# Changing a minibinder against GrpB

The target is the glutamate-rich protein GrpB, from Bacilli.

Target sequence: MQITVVDYDSKWETMYLKEELALKEMLQEDLISSFHIGSTSVSGLKAKPIIDILLVVNDIAGVDTLSSSFEKLGYEVMGEFGIKGRRYFRKGGDNRTHQIHAFQFDQVQDIERHLSFRDYLRQNPQVCVAYGDLKRELAAKYPNDIEGYGDGKDDFVKKVEQEALKWHWKTR

Starting binder: MSKEEKKIIAELEGLRPYFTEEEFERLVEARLNGATGRELYRLAKRLSPEYDAIDNFFAPAFDEY

Predicted structure:
Amino acid sequence: MQITVVDYDSKWETMYLKEELALKEMLQEDLISSFHIGSTSVSGLKAKPIIDILLVVNDIAGVDTLSSSFEKLGYEVMGEFGIKGRRYFRKGGDNRTHQIHAFQFDQVQDIERHLSFRDYLRQNPQVCVAYGDLKRELAAKYPNDIEGYGDGKDDFVKKVEQEALKWHWKTR
Amino acid sequence: MSKEEKKIIAELEGLRPYFTEEEFERLVEARLNGATGRELYRLAKRLSPEYDAIDNFFAPAFDEY
Repeated sequence: MQITVVDYDSKWETMYLKEELALKEMLQEDLISSFHIGSTSVSGLKAKPIIDILLVVNDIAGVDTLSSSFEKLGYEVMGEFGIKGRRYFRKGGDNRTHQIHAFQFDQVQDIERHLSFRDYLRQNPQVCVAYGDLKRELAAKYPNDIEGYGDGKDDFVKKVEQEALKWHWKTR
Repeated sequence: MSKEEKKIIAELEGLRPYFTEEEFERLVEARLNGATGRELYRLAKRLSPEYDAIDNFFAPAFDEY
């Protein structure tokens, strides 16, 4: 698998909004809120062109009843995929386009870490540029090595995650 | 077969073509014992190193943000 990091593309916001509409119709009253998250949600951030979506739901068991509906939208149903309480979905096969992270409203830690990470980068352009440049450098160094790419950015991401959470509490 | 084991088998079903039955059972067991996505990826690549599909399956474990 070749790792491709590209410049920010404003069409990513349009892609998110189109998917949000379909998901709102499918989930109806169980969906409390949907958010564009991950690197494609941050204007100016170089990223792999994959739309990450955070769904905050009233009842996570309700999401389980919709597996066929997710499949009709083109999603592979992945269960928790390593994060207890999460429902994870992905679309596009080898040409991944969308990834969904669904959490019940009271799974606060996972919801907050995704949103604060996004919001912090949106408010800190120098960190945004540094992260984008690091990703591009790692994609060039490890074009076919997801472990090398991921391991190479891990310290940066963990540091930003912590700073984003501290910033979140300071500004509440 | 436990309820948890059935859930993990369903989670990992997309990997089944790339492993022998015994190897796939080892992946399920590792997950049951608490292996993270990255740990499971490393086991999967050790057992069957030649398939790009394994990398694609586990990519999210290395790129959460």

All structures and binding outcomes here are computed predictions, not measurements.

## Mutant 1

Binder Arg38 forms salt bridges with target Asp151 and Asp154, while binder Asn56 touches target Met1 and hydrogen-bonds to Asp94 and Arg96. What do R38K and N56S do?

Result: Predicted affinity is about the same, so the starting design stays. Lysine keeps the charge and the salt bridges, and serine still bonds to Asp94 and Arg96.

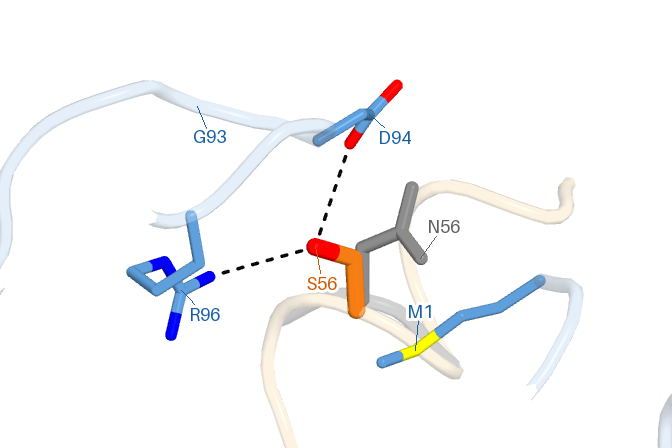
N56S near target Met1, Asp94 and Arg96, with the old side chain gray, the new one orange and target residues blue. Here and below, any dashes link polar atoms that lie close in one sampled model; the text follows the consensus of the predictions, so the two can differ.

## Mutant 2

Binder Glu11 hydrogen-bonds to the backbone of target Phe81, and binder Tyr41 rests on target Ile146 and Glu147. How do E11Q and Y41M fare?

Result: Predicted binding is far weaker. The model cannot place this binder reliably, so there are no contacts to show which change matters.

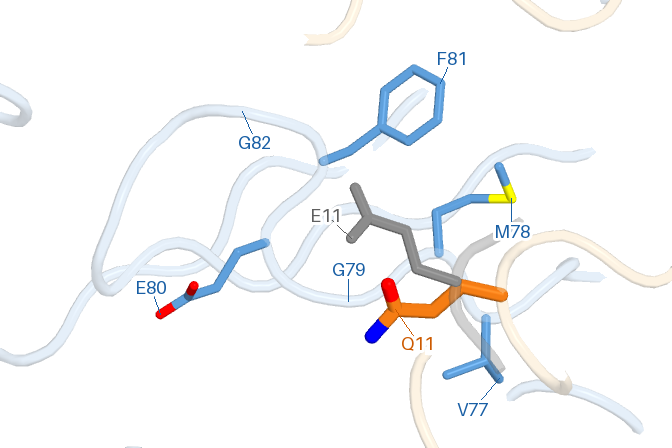
E11Q beside target Val77 through Gly82.

## Mutant 3

What if N56V alone puts a nonpolar side chain where binder Asn56 bonds to target Asp94 and Arg96?

Result: Predicted affinity hardly moves. Valine still touches target Met1 but makes neither hydrogen bond, suggesting that those bonds add little.

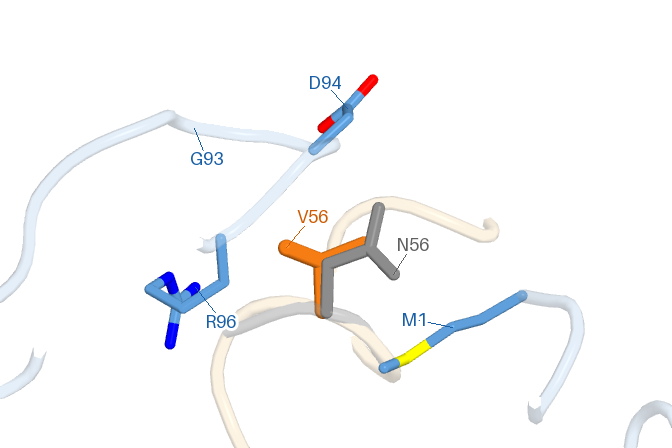
N56V with target Met1, Asp94 and Arg96.

## Mutant 4

Binder Asp55, in helix 4, only grazes target Ile146. What follows when D55E lengthens it?

Result: The calculation has no clear preference. Glutamate packs against Ile146 and bonds to its backbone, but repulsion from nearby target Asp145 may cancel the gain.

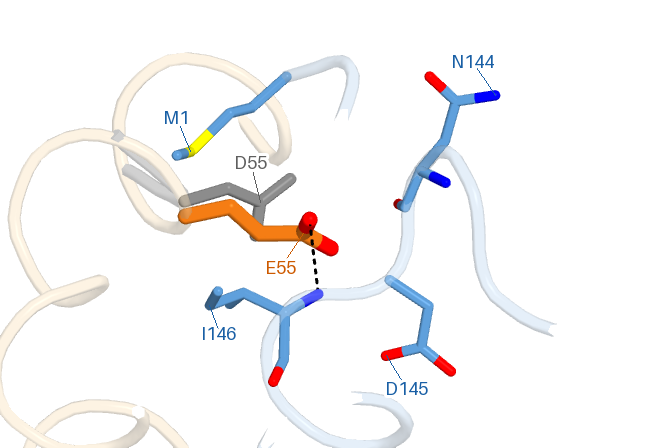
D55E with target Asp145 and Ile146.

## Mutant 5

Binder Asn56 sits by target Met1 and Asp94, and binder Asp63 pairs with target Lys48 and Lys153. How do the aromatic changes N56W and D63Y perform?

Result: Predicted affinity is lower. Tryptophan lies against Met1 and Asp94, and tyrosine against target Met1, Lys48, Ile146 and Tyr149. This packing probably fails to repay the lost salt bridges, though neither change is tested alone.

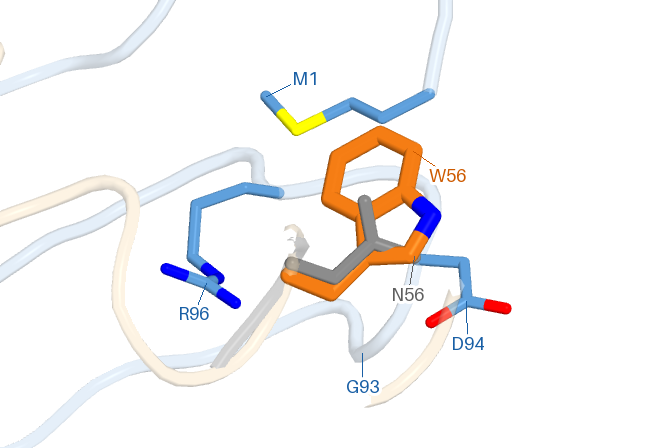
N56W near target Met1, Asp94 and Arg96.

## Mutant 6

Binder Leu47, in helix 3, has no lasting target contact, while binder Asn56 hydrogen-bonds to target Asp94. What comes of L47F and N56R?

Result: Predicted binding is stronger, and this becomes the best design so far. Arg56 forms a salt bridge with Asp94, binder Asp55 settles against target Met1, and Phe47 stays off the target. The charge pair may help, but the two changes share the credit.

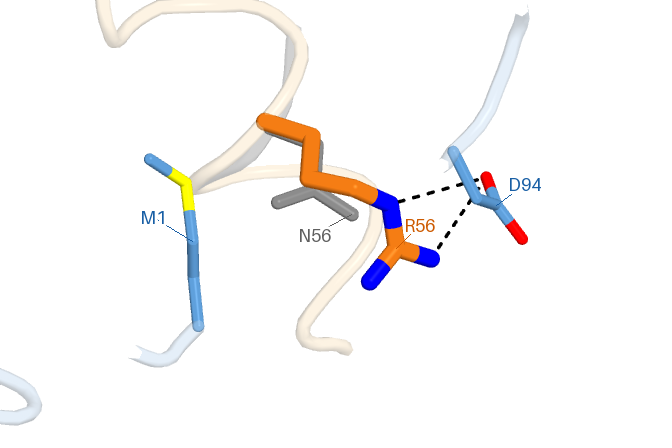
N56R with target Met1 and Asp94.

## Mutant 7

Binder Glu11 now bonds to the backbone of target Glu80, near its negative charge, and binder Phe57 packs against target Met78, Phe81 and Arg90. What is the effect of E11D and F57Y?

Result: The pair is predicted to impair binding. The shorter Asp11 loses the hydrogen bond, and Tyr57 no longer packs against Arg90. Either loss could contribute, and a hydroxyl may suit this oily patch poorly.

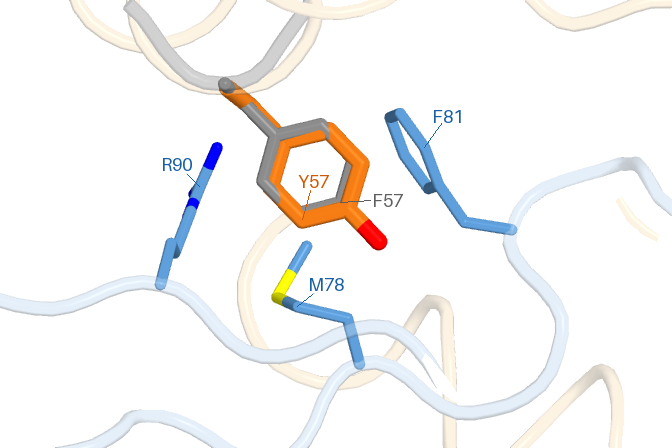
F57Y among target Met78, Phe81 and Arg90.

## Mutant 8

Binder Phe62 covers target Ile146 and Glu147, and binder Asp63 pairs with target Lys48 and Lys153. What happens with F62V and D63W?

Result: The calculation strongly disfavors them. Valine loses touch with the target, and tryptophan moves onto Ile146, Glu147 and Gly150. It seems to replace the lost ring while leaving the lysines without their acidic partner.

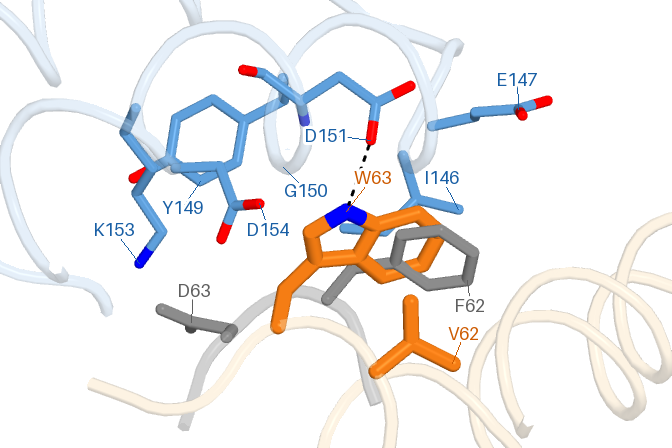
D63W and F62V beside target Ile146, Glu147, Gly150 and Lys153.

## Mutant 9

Binder Arg42, in helix 3, makes a salt bridge with target Glu147. What does reversing its charge with R42E do?

Result: By the model, this mutant is much less likely to bind, and no dependable complex emerges. The likely cause is that attraction becomes repulsion at an acidic surface.

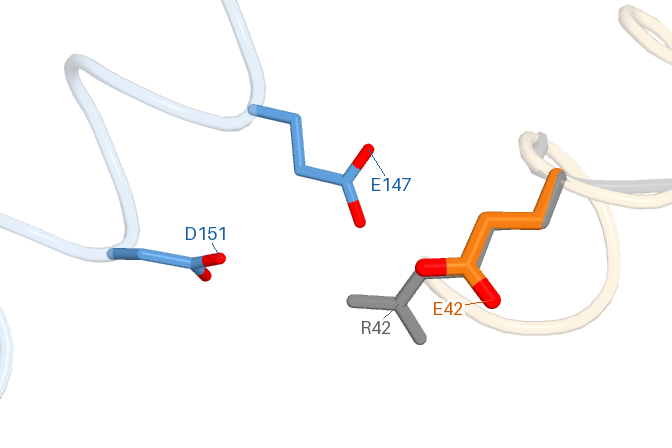
R42E, overlaid on the earlier design's pose, with target Glu147 and Asp151.

## Mutant 10

Binder Arg26, in helix 2, makes no regular target contact, while binder Arg56 pairs with target Asp94. Where do R26K and R56A lead?

Result: Predicted binding is essentially unchanged, and mutant 6 remains the best design so far. Alanine touches Asp94 and bonds to target Arg96 through its own backbone. The salt bridge appears dispensable, so it may not explain the earlier gain.

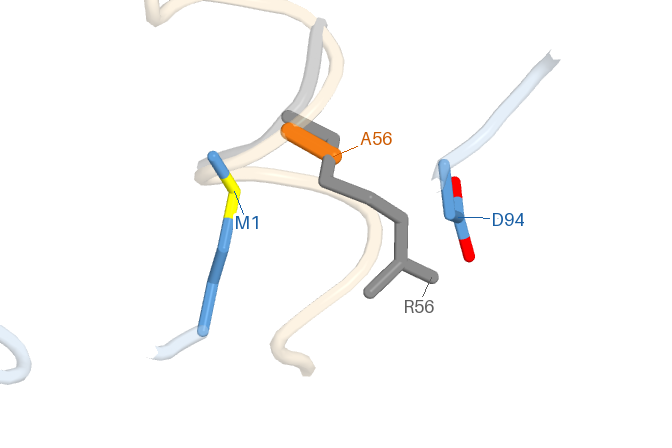
R56A with target Met1 and Asp94.

## Mutant 11

Binder Tyr41 leans on target Ile146, and binder Arg56 pairs with target Asp94. How does the design respond to Y41I and R56E?

Result: Predicted affinity is much lower. Glu56 puts like charges together at Asp94. Ile41 shifts to target Glu147, which loses its salt bridge to binder Arg42 and gains one to binder Lys45. Both repulsion and rearrangement may be costly.

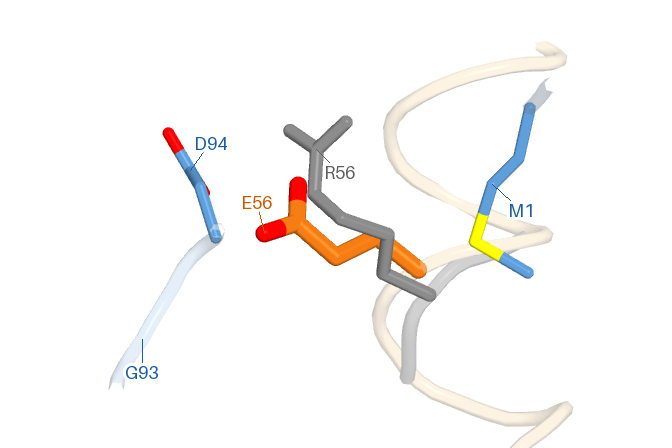
R56E near target Met1 and Asp94.

## Mutant 12

At the binder's tail, Glu64 pairs with target Arg113, while Tyr65 packs against target His114, Phe117 and Val157 and hydrogen-bonds to Arg113 and Glu161. What do E64L and Y65F bring?

Result: They are predicted to impair binding severely. Leucine touches His114 and phenylalanine fills the same pocket, but the salt bridge and side-chain hydrogen bonds vanish, as does a backbone bond to target Ser39. Packing alone seems insufficient here.

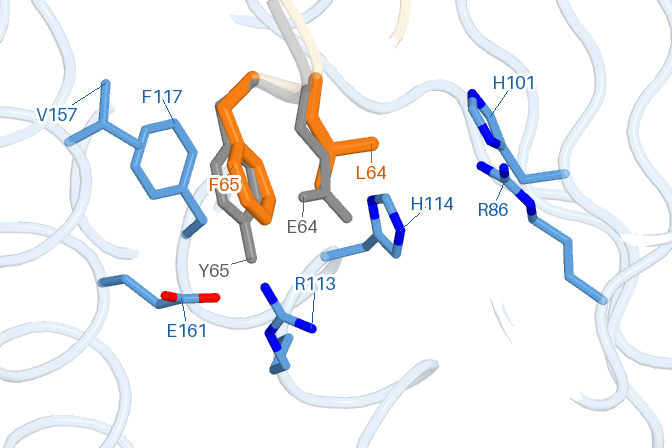
Y65F and E64L with target Arg113, His114, Phe117 and Glu161.

## Mutant 13

In helix 4, binder Phe58 brushes target Ile146 and binder Ala59 touches target Met1. What if F58Y and A59S each add a hydroxyl?

Result: Predicted binding is far weaker, with no trustworthy placement of the binder. The light original contacts do not explain so large a drop.

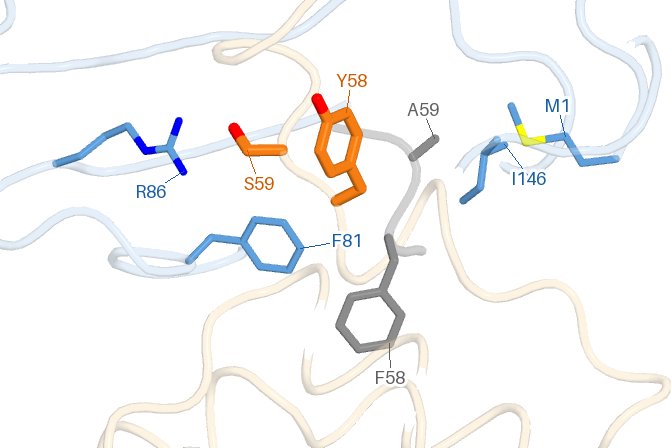
F58Y and A59S, superimposed on the earlier design's pose, near target Met1, Phe81 and Ile146.

## Mutant 14

Binder Asp55 touches target Met1, and binder Glu64 reaches target Arg113. How do D55T and E64D compare?

Result: This mutant is disfavored by the calculation. Threonine packs against Met1 and target Ile146, but Asp64 loses the salt bridge and lies near the like-charged target Asp154. Position 64 probably needs length as well as charge.

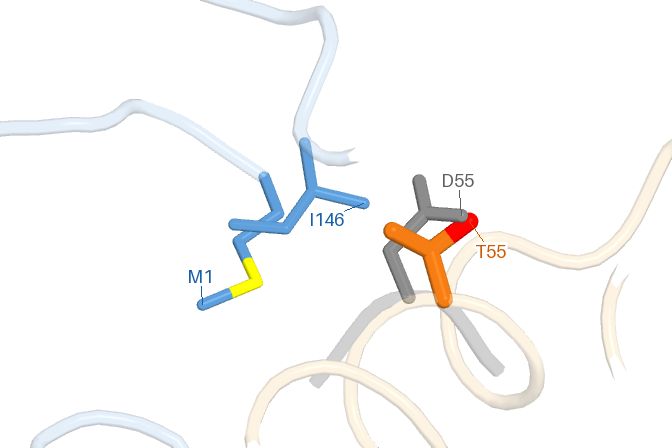
D55T with target Met1 and Ile146.

## Mutant 15

Binder Arg31 skims target Phe81 and Gly82, while binder Phe62 rests on target Ile146 and Glu147. What results from R31H and F62P?

Result: The model finds binding much less likely and settles on no convincing complex. Proline removes the ring and could distort the end of helix 4, though R31H may also contribute.

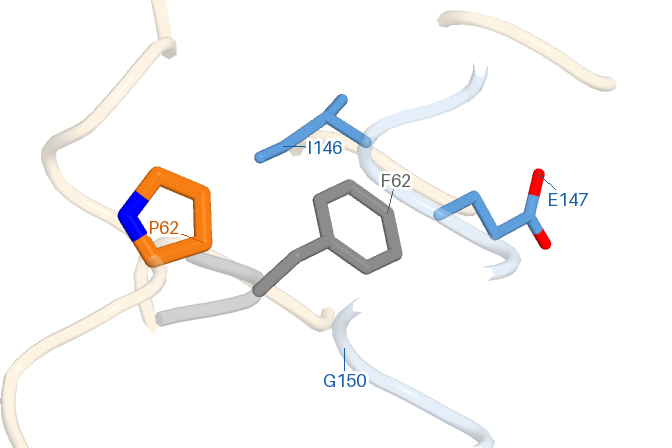
F62P beside target Ile146, Glu147 and Gly150.

## Mutant 16

Binder Pro60, in helix 4, lies against target Tyr88. What does P60V do alone?

Result: Predicted affinity is higher, making this the best design so far. Valine contacts target Phe81 and Gln99 as well as Tyr88. Its branched side chain probably fills this aromatic site better, and it restores a backbone NH that may steady the helix.

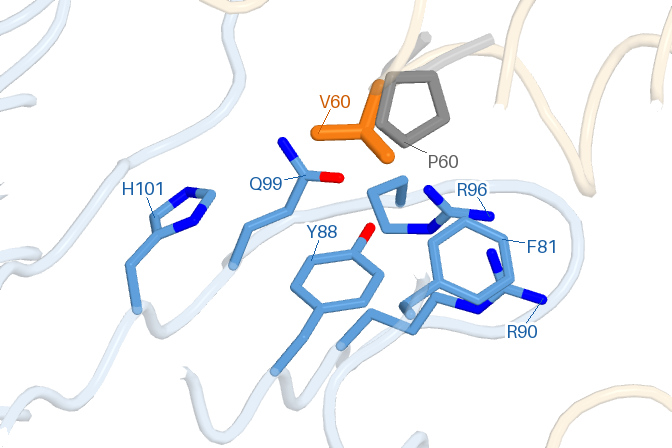
P60V with target Phe81, Tyr88 and Gln99.

## Mutant 17

Binder Arg31 lightly touches target Phe81 and Gly82, and binder Tyr65 hydrogen-bonds to target Ser39, Arg113 and Glu161. How do R31V and Y65L fare?

Result: Predicted binding is much weaker. Val31 is off the target, and Leu65 occupies the pocket without those bonds. As in mutant 12, tyrosine's polar contacts seem important, though a second change again clouds the comparison.

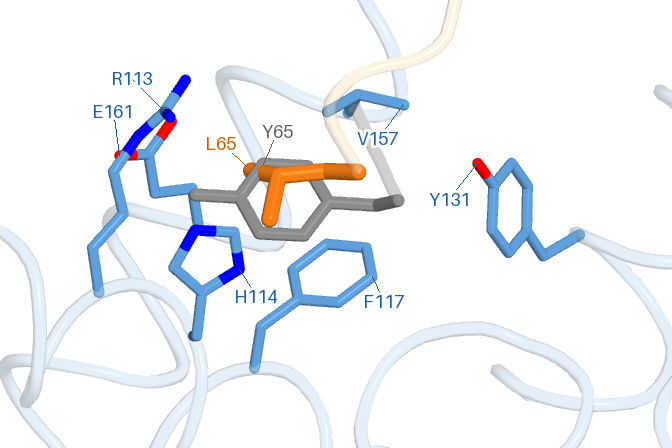
Y65L among target Arg113, His114, Phe117 and Glu161.

## Mutant 18

Binder Glu11 touches target Gly79 and bonds to the backbone of Glu80, while binder Ala61 has no consistent contact. What follows from E11I and A61F?

Result: They are predicted to improve binding, and both join the best design so far. Ile11 packs against target Met78 and Phe81, and Phe61 also meets Phe81. Covering this hydrophobic patch and removing an acid near Glu80 may both help.

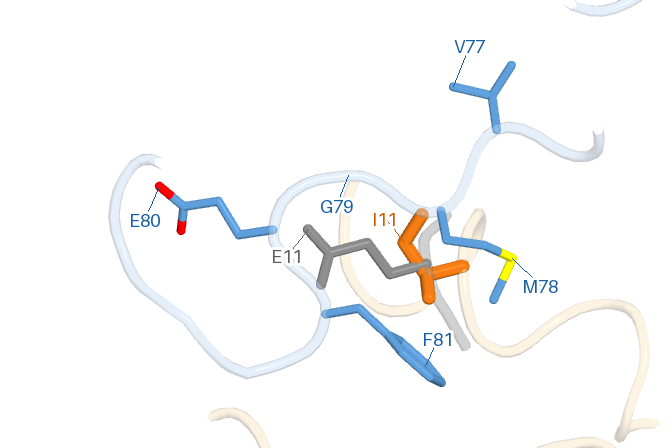
E11I beside target Met78, Glu80 and Phe81.

## Mutant 19

Binder Glu23 and Arg31, both in helix 2, make no persistent target contact. What happens when E23Q and R31Q neutralize them?

Result: Predicted affinity is far lower, and the binder's position becomes uncertain. Target contacts offer no explanation; these charges might support the binder's own fold.

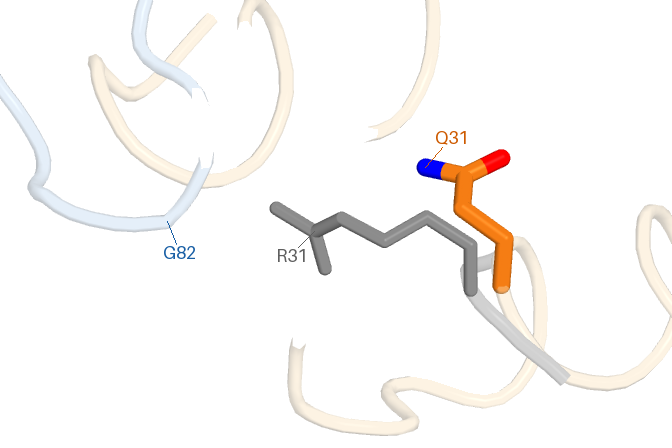
R31Q, placed on the earlier design's pose, near target Gly82.

## The final design

Mutant 18 is the best overall, carrying E11I, L47F, N56R, P60V and A61F. Its predicted binding is far stronger than the starting design's, and its interface is modelled with confidence.

Final binder: MSKEEKKIIAILEGLRPYFTEEEFERLVEARLNGATGRELYRLAKRFSPEYDAIDRFFAVFFDEY

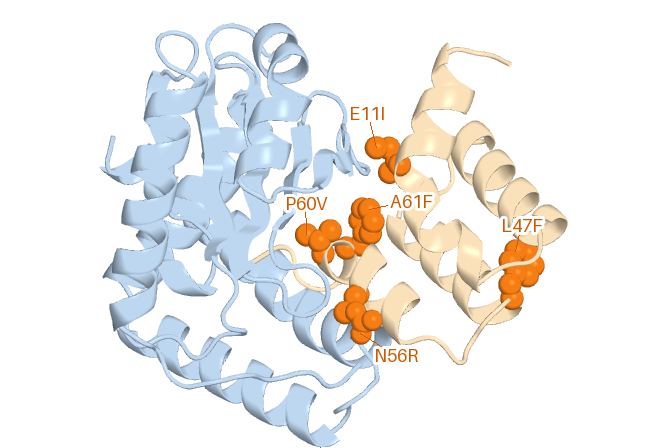
The final complex, with the target pale blue, the binder pale orange and side chains that differ from the start as orange spheres.

## What does GrpB want from a binder?

The predictions favor hydrophobic side chains over target Met78, Phe81 and Tyr88, supplied here by binder Ile11, Phe57, Val60 and Phe61. They also favor keeping the rings of binder Tyr41 and Phe62 against target Ile146.

Elsewhere they favor complementary charges. Positive binder residues at 38 and 42 face target Asp151, Asp154 and Glu147. Binder Asp63 meets target Lys48 and Lys153, and the longer Glu64 reaches target Arg86 and Arg113. Binder Tyr65 provides both packing and hydrogen bonds in the pocket around target His114, Phe117 and Glu161. Binder position 56 tolerates small neutral residues as well as arginine.

The calculations argue against an acid at binder position 42 and probably at 56, and against trading the tail's polar contacts for bulk. Every mutant replacing binder Arg31 also fares much worse in the model, despite that residue's minimal target contact. Most of these lessons come from paired changes; the clearest single-change evidence is for keeping a positive charge at 42 and choosing valine over proline at 60.